Side-chain preferences of a minibinder against a MerR family regulator

The starting design is a helical minibinder of 82 residues, which meets its target, a MerR family transcriptional regulator from Streptomyces, mainly through its second helix. All structures and binding effects here are model predictions, and experiments might show otherwise.

Target sequence: MTTAILPGVSRFSIGALARAGGVSVDAIRFYEREGLLPAVERTAGDHRRYPPEALDRLDFIRVGQRLGLRLEEIKELADACEQVPDCPVTHAVEVLRGRITAVERQVEELTGLRDRLVRVVERMESHRDGDDFTTGGLVPLPGTEDAR

Starting binder sequence: SRRRRAFIARLERIRDSFRRLLRALGPEGGGFLLRTFAKFLERAVEEFARSEEERREYRRIAQLFVEEQRAEVRRARREAAQ

Predicted complex (target, then binder):
């Protein structure tokens, strides 16, 4: 029934799918384990046969990866596109907005790190002109030379 | 009929969503989007058709929508390859 409007005609071995999709066989196995590709039944002789929909799914996964989405986010987007009948655009926007928020948090964290490093360097540079880190009431270290 | 017009309006809404996604994501994922589009159109046929005659008519209409969008994906891919 679901194929009546857009019928499928060919199937792929795992090697043929890898070549057509521009990925390794190991990547296909990984995507199956992660639930990004539907599991398929093995033929006689223990070989997987993939429908043409698998290639379309691989192309979609690569689009999501180029957008910086995590694999779980790509899965969520693909599942939403397949399950929400009226407006997949709204759900796609929600997934992408979540990713943007996460990236904004990373930028804040990295900015904080950069600022701390700048302050450390500034302190070290102000002490390079002869400042003595042992001055200022600290317990004298063994072998402290005559201060002048 | 009123039901037929409601069916066509539903297909147009789904098509508009597909076109927006295709423009935003580019044509590489177009095959996946096209299959998803066809699935929704098939669901609309089953939702709206009340007889086997209507089911055949609505499916024929849905197939025209799918072929229009398939051509759109092919065009977008040719443009991206330049």
């Amino acid at each position: 029934m679901t194929t009546a409007i857009l019928p499928g005609v060919s199937r792929f071995s795992i090697g043929a799918l890898a070549r057509a999709g521009g990925v390794s066989v190991d990547a296909i196995r990984f995507y199956e384990r992660e639930g990004l590709l539907p599991a398929v039944e093995r033929t006689a002789g223990d070989h997987r046969r993939y429908p043409p929909e698998a290639l379309d799914r691989l192309d979609f996964i690569r689009v999501g990866q180029r957008l910086g989405l995590r694999l779980e986010e790509i899965k969520e987007l693909a599942d939403a596109c397949e399950q929400v009948p009226d407006c997949p655009v709204t759900h796609a926007v929600e997934v992408l907005r979540g990713r943007i928020t996460a990236v904004e948090r990373q930028v804040e964290e990295l900015t904080g790190l950069r600022d701390r490093l700048v302050r450390v360097v500034e302190r070290m540079e102000s002490h390079r002109d002869g400042d003595d880190f042992t001055t200022g009431g600290l317990v004298p270290l063994p072998g402290t030379e005559d201060a002048r | 009929s009123r039901r037929r017009r409601a069916f066509i309006a539903r297909l147009e809404r789904i098509r508009d969503s597909f076109r927006r996604l295709l423009r935003a994501l580019g044509p590489e994922g177009g095959g996946f989007l096209l299959r998803t589009f066809a699935k929704f159109l098939e669901r609309a046929v089953e939702e709206f058709a009340r007889s086997e005659e209507e089911r055949r008519e609505y499916r024929r209409i849905a197939q025209l929508f799918v072929e229009e969008q398939r051509a759109e994906v092919r065009r977008a891919r040719r443009e991206a390859a330049q």

At the centre of the interface, binder F32 lies among target D56, R57, F60, A78, C81 and E82. Binder E28 forms a salt bridge with target R66, binder R35 pairs with target E53 and D56, and binder T36 and F40 rest against target C81 and E82. From helix 1, binder S17, R20 and L21 cover the target loop at P88 and V89, while parts of helices 2 and 3 touch the target's N-terminal segment.

Each candidate makes one substitution in the template, meaning the best design so far, and is compared with it.

Candidate 1. The R43A form of the binder is predicted to grip the target far less tightly. R43, on helix 2, only grazes target E82 and Q83, yet with alanine there is no reliable bound arrangement. A positive charge near E82 may be useful, but such light contacts do not explain so large a loss.

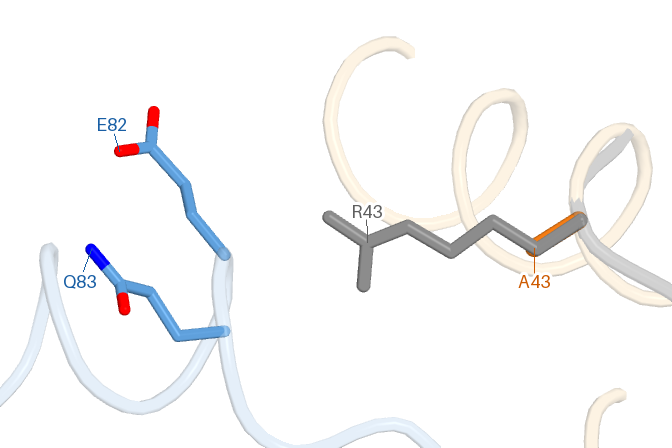
R43A is overlaid on the template's pose, with the old side chain in gray, the new one in orange and target E82 and Q83 in blue. These views use one predicted model apiece and draw its polar contacts as dashes; some don't hold up in repeat predictions, and the text doesn't count them.

Candidate 2. With L33V in place, the binder is expected to fall far short of the template. L33, on helix 2, makes only glancing contact with target F60, and the valine variant cannot be placed with confidence. Valine is shorter and less suited to a helix, so it may disturb the packing that supports the binding face.

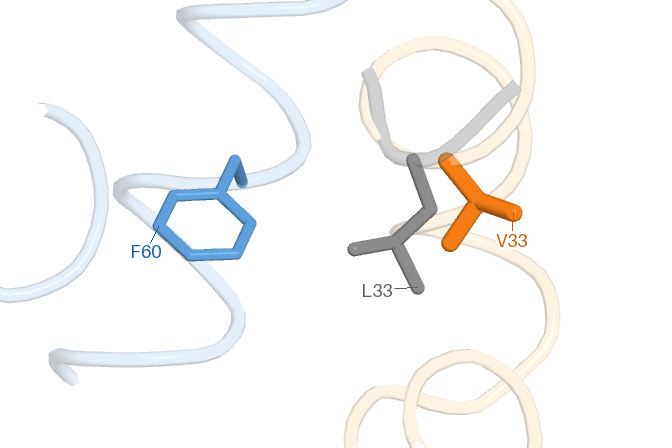
L33V is overlaid on the template's pose beside target F60.

Candidate 3. Once F40N is made, the modelled interaction with the target is strengthened. The phenylalanine on helix 2 lies against target C81, E82, V84 and P85. Asparagine keeps the P85 contact and forms a hydrogen bond to the backbone of C81, while binder E28 gains contact with target R62. Where the target helix gives way to a loop, a polar partner for the backbone seems more useful than a large ring. F40N enters the template.

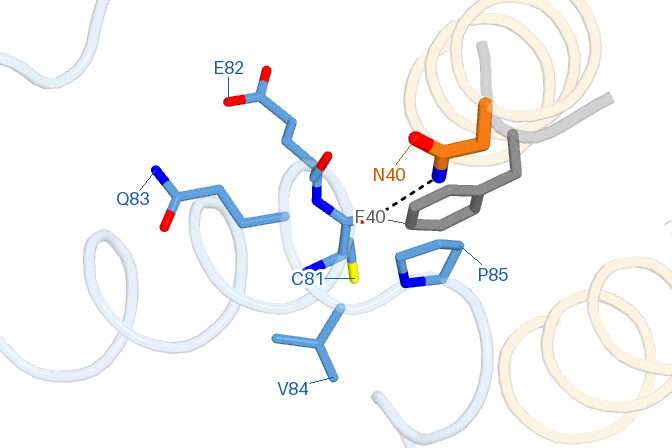
F40N is shown with target residues C81 through P85.

Candidate 4. Introducing G29T into the binder raises its predicted affinity. Glycine, lacking a side chain, scarcely reaches target V63 from helix 2, whereas threonine sits against both F60 and V63 and probably fills space over this hydrophobic patch. Binder E28 also loses its packing and salt bridge with target R62, along with an unfavorable approach to the like-charged target D59. G29T is carried forward.

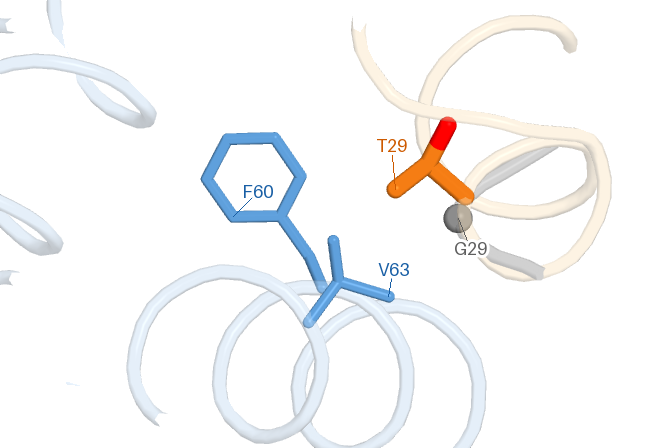
G29T is shown with target F60 and V63.

Candidate 5. The F32Y variant's computed affinity for the target decreases. Tyrosine retains most contacts of this central helix 2 residue and adds hydrogen bonds to target E82 and the backbone of A78, but it loses target C81. The new bonds may not repay the cost of stripping water from the hydroxyl and fitting it into the site.

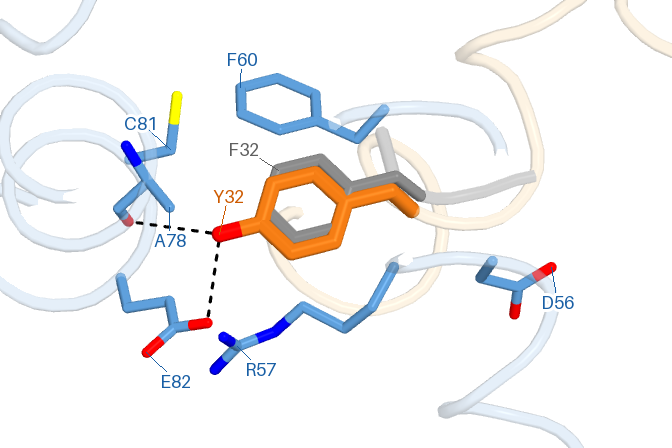
F32Y is shown among target D56, R57, F60, A78, C81 and E82.

Candidate 6. Carrying R74M, the modelled complex appears about as stable as the template. Neither side chain keeps a consistent contact with the target from this helix 3 position, which likely explains why the charge matters little. The template retains R74.

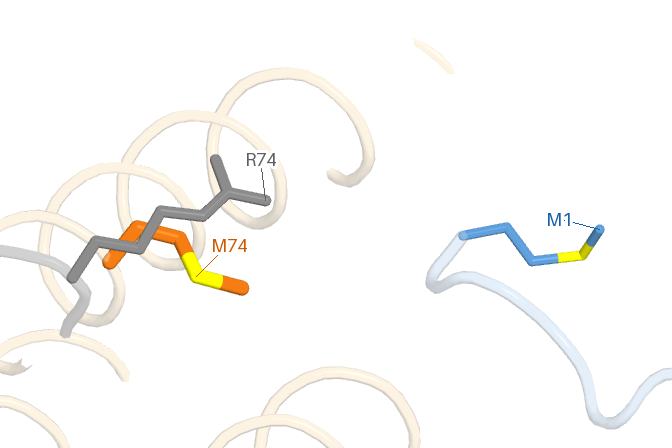
R74M is shown with target M1.

Candidate 7. The R35M form is predicted to hold the target much more weakly. Arginine on helix 2 makes salt bridges with target E53 and D56, and with methionine no convincing complex emerges. Methionine is long and flexible but uncharged, which suggests that this acidic pair needs a positive partner.

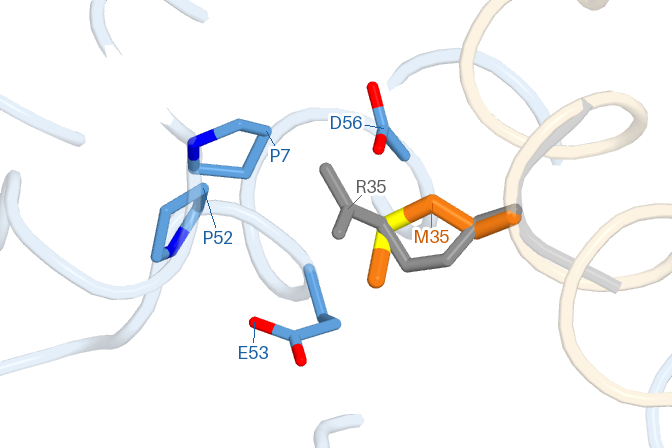
R35M is overlaid on the template's pose near target P7, P52, E53 and D56.

Candidate 8. With F32I in place, the binder is predicted to underperform the template by a wide margin. The phenylalanine ring spans a site running from target D56 and F60 to A78 and E82, while the isoleucine variant has no dependable placement. A shorter, branched side chain probably cannot reproduce that broad, flat contact.

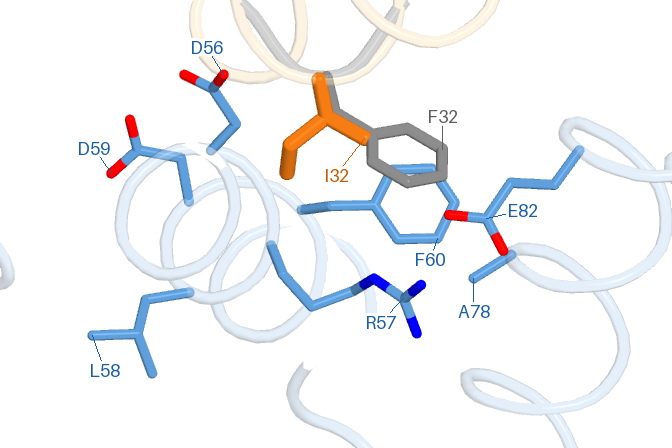
F32I is overlaid on the template's pose among target D56 through F60, A78 and E82.

Candidate 9. Once R35V is made, the computed interaction is severely undermined. Valine has neither the charge nor the reach to bridge target E53 and D56, and the binding geometry becomes uncertain. Two uncharged replacements of different shape fare alike, pointing to the salt bridges as the important feature.

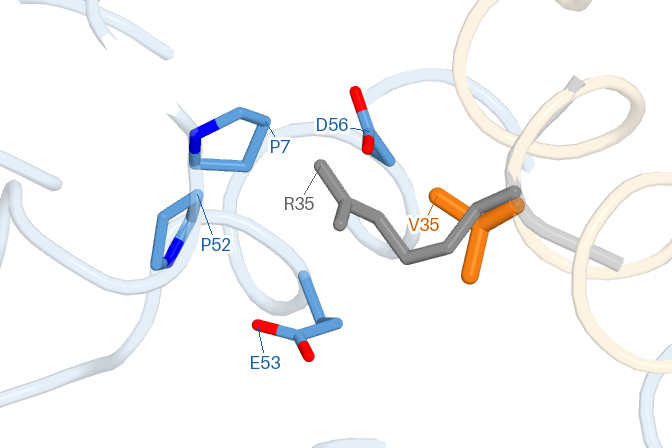
R35V is overlaid on the template's pose near target P7, P52, E53 and D56.

Candidate 10. Introducing R10K leaves the predicted affinity about the same. Arginine on helix 1 only brushes target D86 in this comparison, whereas lysine lies against it and forms a salt bridge. Binder I14 meanwhile loses contact with target P85, so the changes may offset each other. R10 stays.

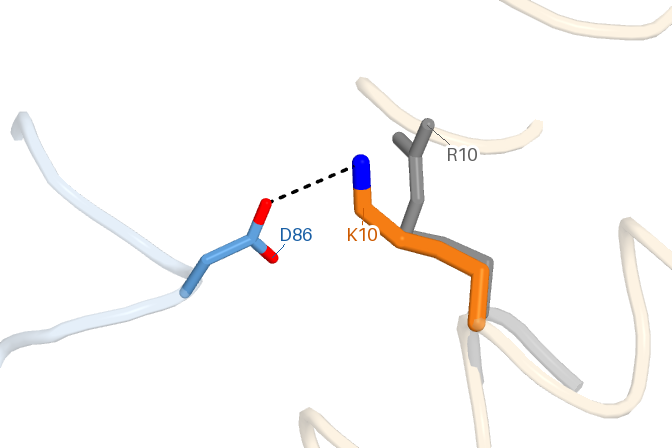
R10K is shown with target D86.

Candidate 11. The T36A variant's predicted affinity increases. Threonine on helix 2 touches target E82, while alanine touches both C81 and E82. Binder K39 also gains a salt bridge with target E82, and binder R35 gains packing against target D56. The smaller, helix-favoring residue plausibly lets the two surfaces settle closer together. T36A joins F40N and G29T in the template.

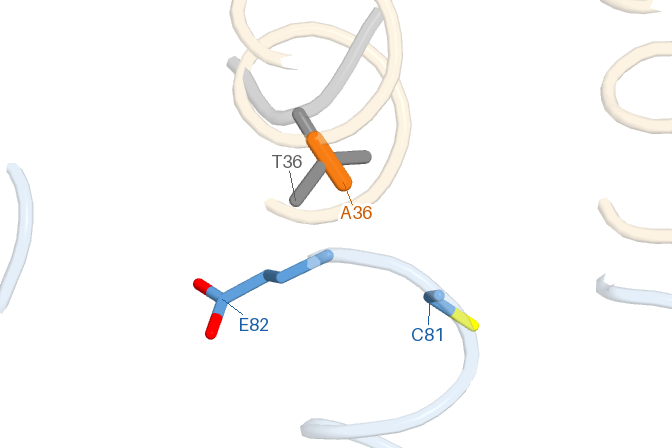
T36A is shown with target C81 and E82.

Candidate 12. Carrying F18Y, the complex is computed to be about as stable as the template. Phenylalanine on helix 1 rests on target C81, while tyrosine hydrogen bonds to that residue's backbone and touches target P88. Binder L33 also reaches target C81. The added contacts bring no clear benefit, and F18 is kept.

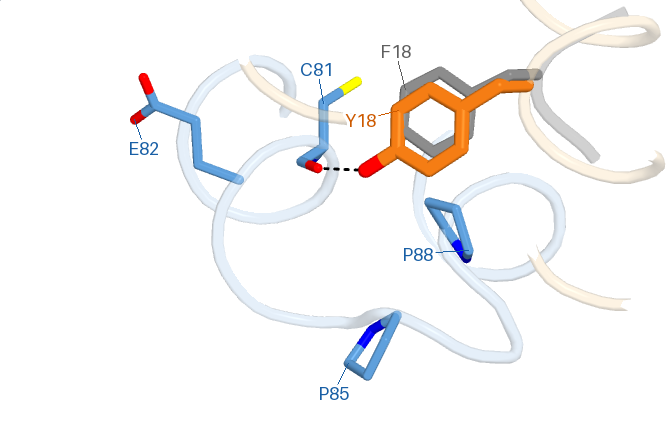
F18Y is shown with target C81, E82, P85 and P88.

Candidate 13. The A36L form is expected to grip the target far less tightly. Leucine still contacts target C81 and E82, but binder F32 loses both of them and binder K39 loses its salt bridge with target E82. The extra bulk seems to wedge the neighboring side chains away from their partners.

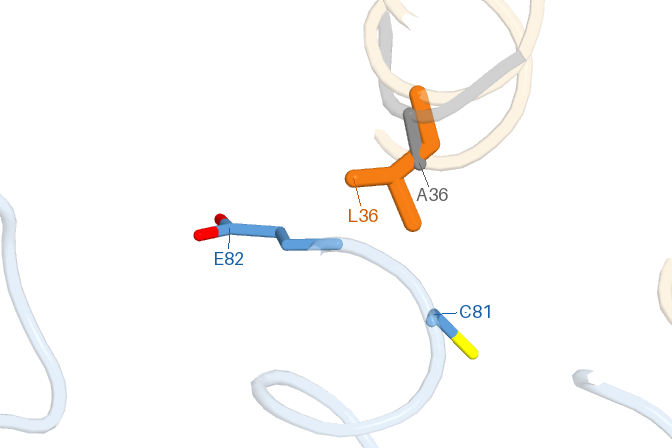
A36L is shown with target C81 and E82.

Candidate 14. With A36E in place, the binder's predicted performance drops far below the template's. No trustworthy bound structure results. Where alanine fits against target C81 and E82, glutamate would bring both bulk and a negative charge, so crowding and repulsion from E82 are likely causes.

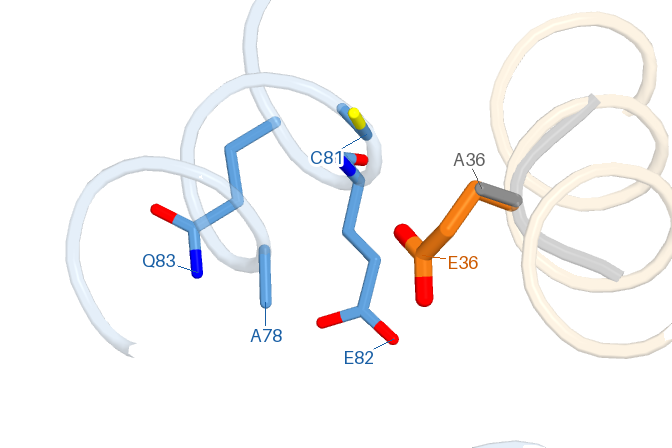
A36E is overlaid on the template's pose near target A78, C81, E82 and Q83.

Candidate 15. Once F32L is made, the modelled interaction is greatly weakened. The ring's contacts around target F60 and A78 give way to an ill-defined binding mode. Taken with isoleucine and tyrosine, leucine suggests that hydrophobicity alone is insufficient and that the site prefers an aromatic ring without a polar tip.

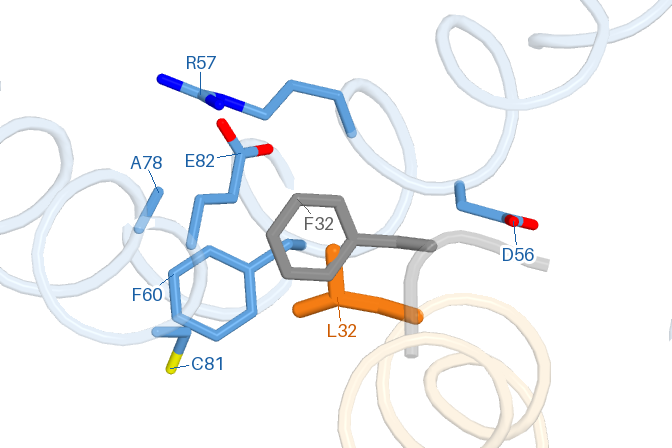
F32L is shown among target D56, R57, F60, A78, C81 and E82.

Candidate 16. Introducing F18H roughly preserves the computed affinity. Histidine has less contact with target C81 than phenylalanine does, but binder L33 now touches that cysteine and may compensate. Position 18 appears tolerant of different rings, and the template keeps F18.

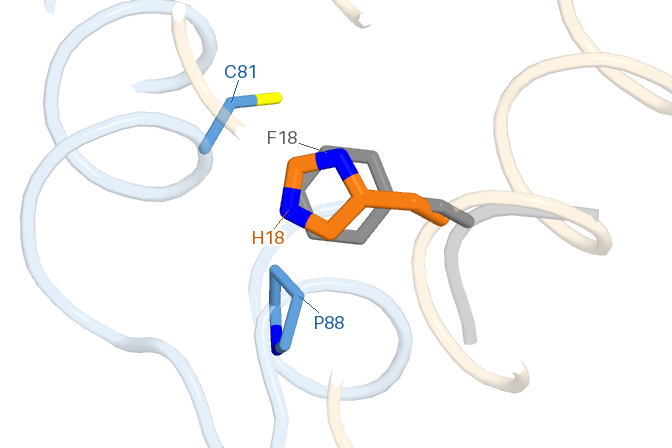
F18H is shown with target C81 and P88.

Candidate 17. The N40M variant's expected affinity decreases. Methionine lies against target E82 and P85 but gives up asparagine's hydrogen bond to the target C81 backbone. A new contact between binder L33 and target C81 does not make up the difference. As with phenylalanine at position 40, nonpolar packing seems to be worth less than the backbone bond.

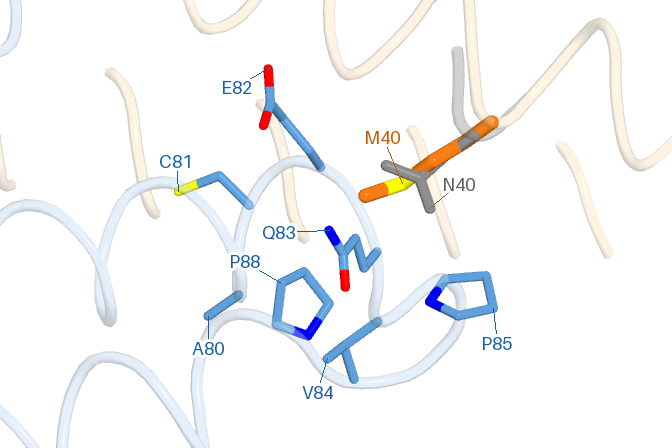
N40M is shown with target A80 through P85 and P88.

Candidate 18. Carrying E28M, the predicted complex looks about as stable as the template. Glutamate on helix 2 touches target V63 and pairs with R66, whereas methionine lies against target D59 and V63. Binder F32 also loses contact with target R57. The new packing may balance these losses, and E28 remains.

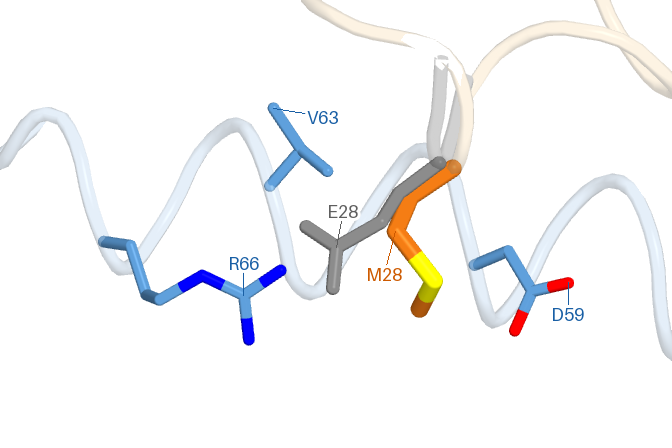
E28M is shown with target D59, V63 and R66.

Candidate 19. The S17R form is predicted to hold the target less tightly. Serine on helix 1 sits against target P88. Arginine keeps that contact, reaches target V89 and hydrogen bonds to the backbone of target D86, so the contacts alone do not explain the decline. Confining a long, flexible side chain may cost more than it gains. S17 stays.

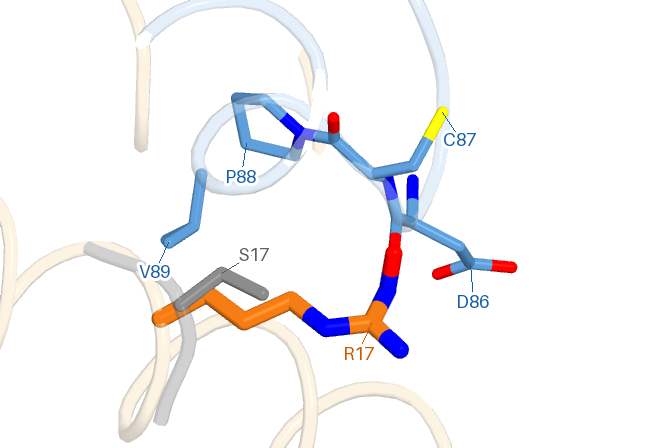
S17R is shown with target D86, C87, P88 and V89.

The best design overall is candidate 11, which carries G29T, T36A and F40N. It is predicted to bind far better than the starting design, and its interface is modelled with confidence.

Final binder sequence: SRRRRAFIARLERIRDSFRRLLRALGPETGGFLLRAFAKNLERAVEEFARSEEERREYRRIAQLFVEEQRAEVRRARREAAQ

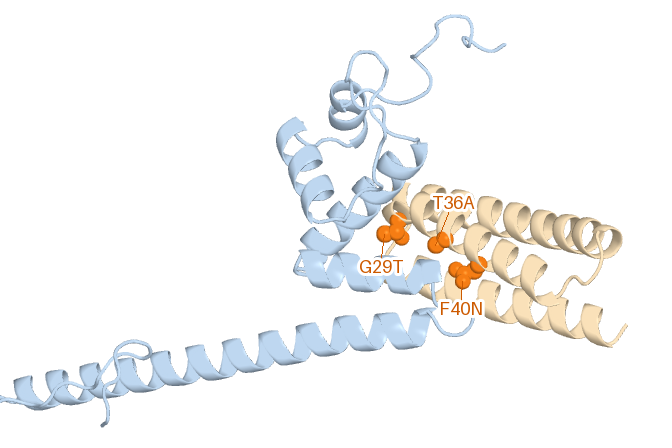
The whole final complex is shown with the target in pale blue, the binder in pale orange and the side chains changed by G29T, T36A and F40N as orange spheres.

Against this target, the predictions favor an interface carried by binder helix 2. They call for phenylalanine at 32 between target F60 and A78, arginine at 35 facing the acidic target pair E53 and D56, and threonine in preference to glycine at 29, over target F60 and V63. Near target C81 and E82, they favor a small alanine at binder position 36, which appears to let binder K39 reach its salt bridge, and an asparagine at 40 that bonds to the target backbone. Binder L33 and R43 are best retained despite their light initial contacts, and in the final model R43 hydrogen bonds to the backbone of target E82.

Helix 1 covers target P88 and V89, with serine preferred to arginine at binder position 17, while positions 10, 18, 28 and 74 tolerate the substitutions tried. The predictions argue against an aliphatic or hydroxyl-bearing residue at 32, loss of the positive charge at 35, bulk or negative charge at 36, and a large nonpolar side chain at 40.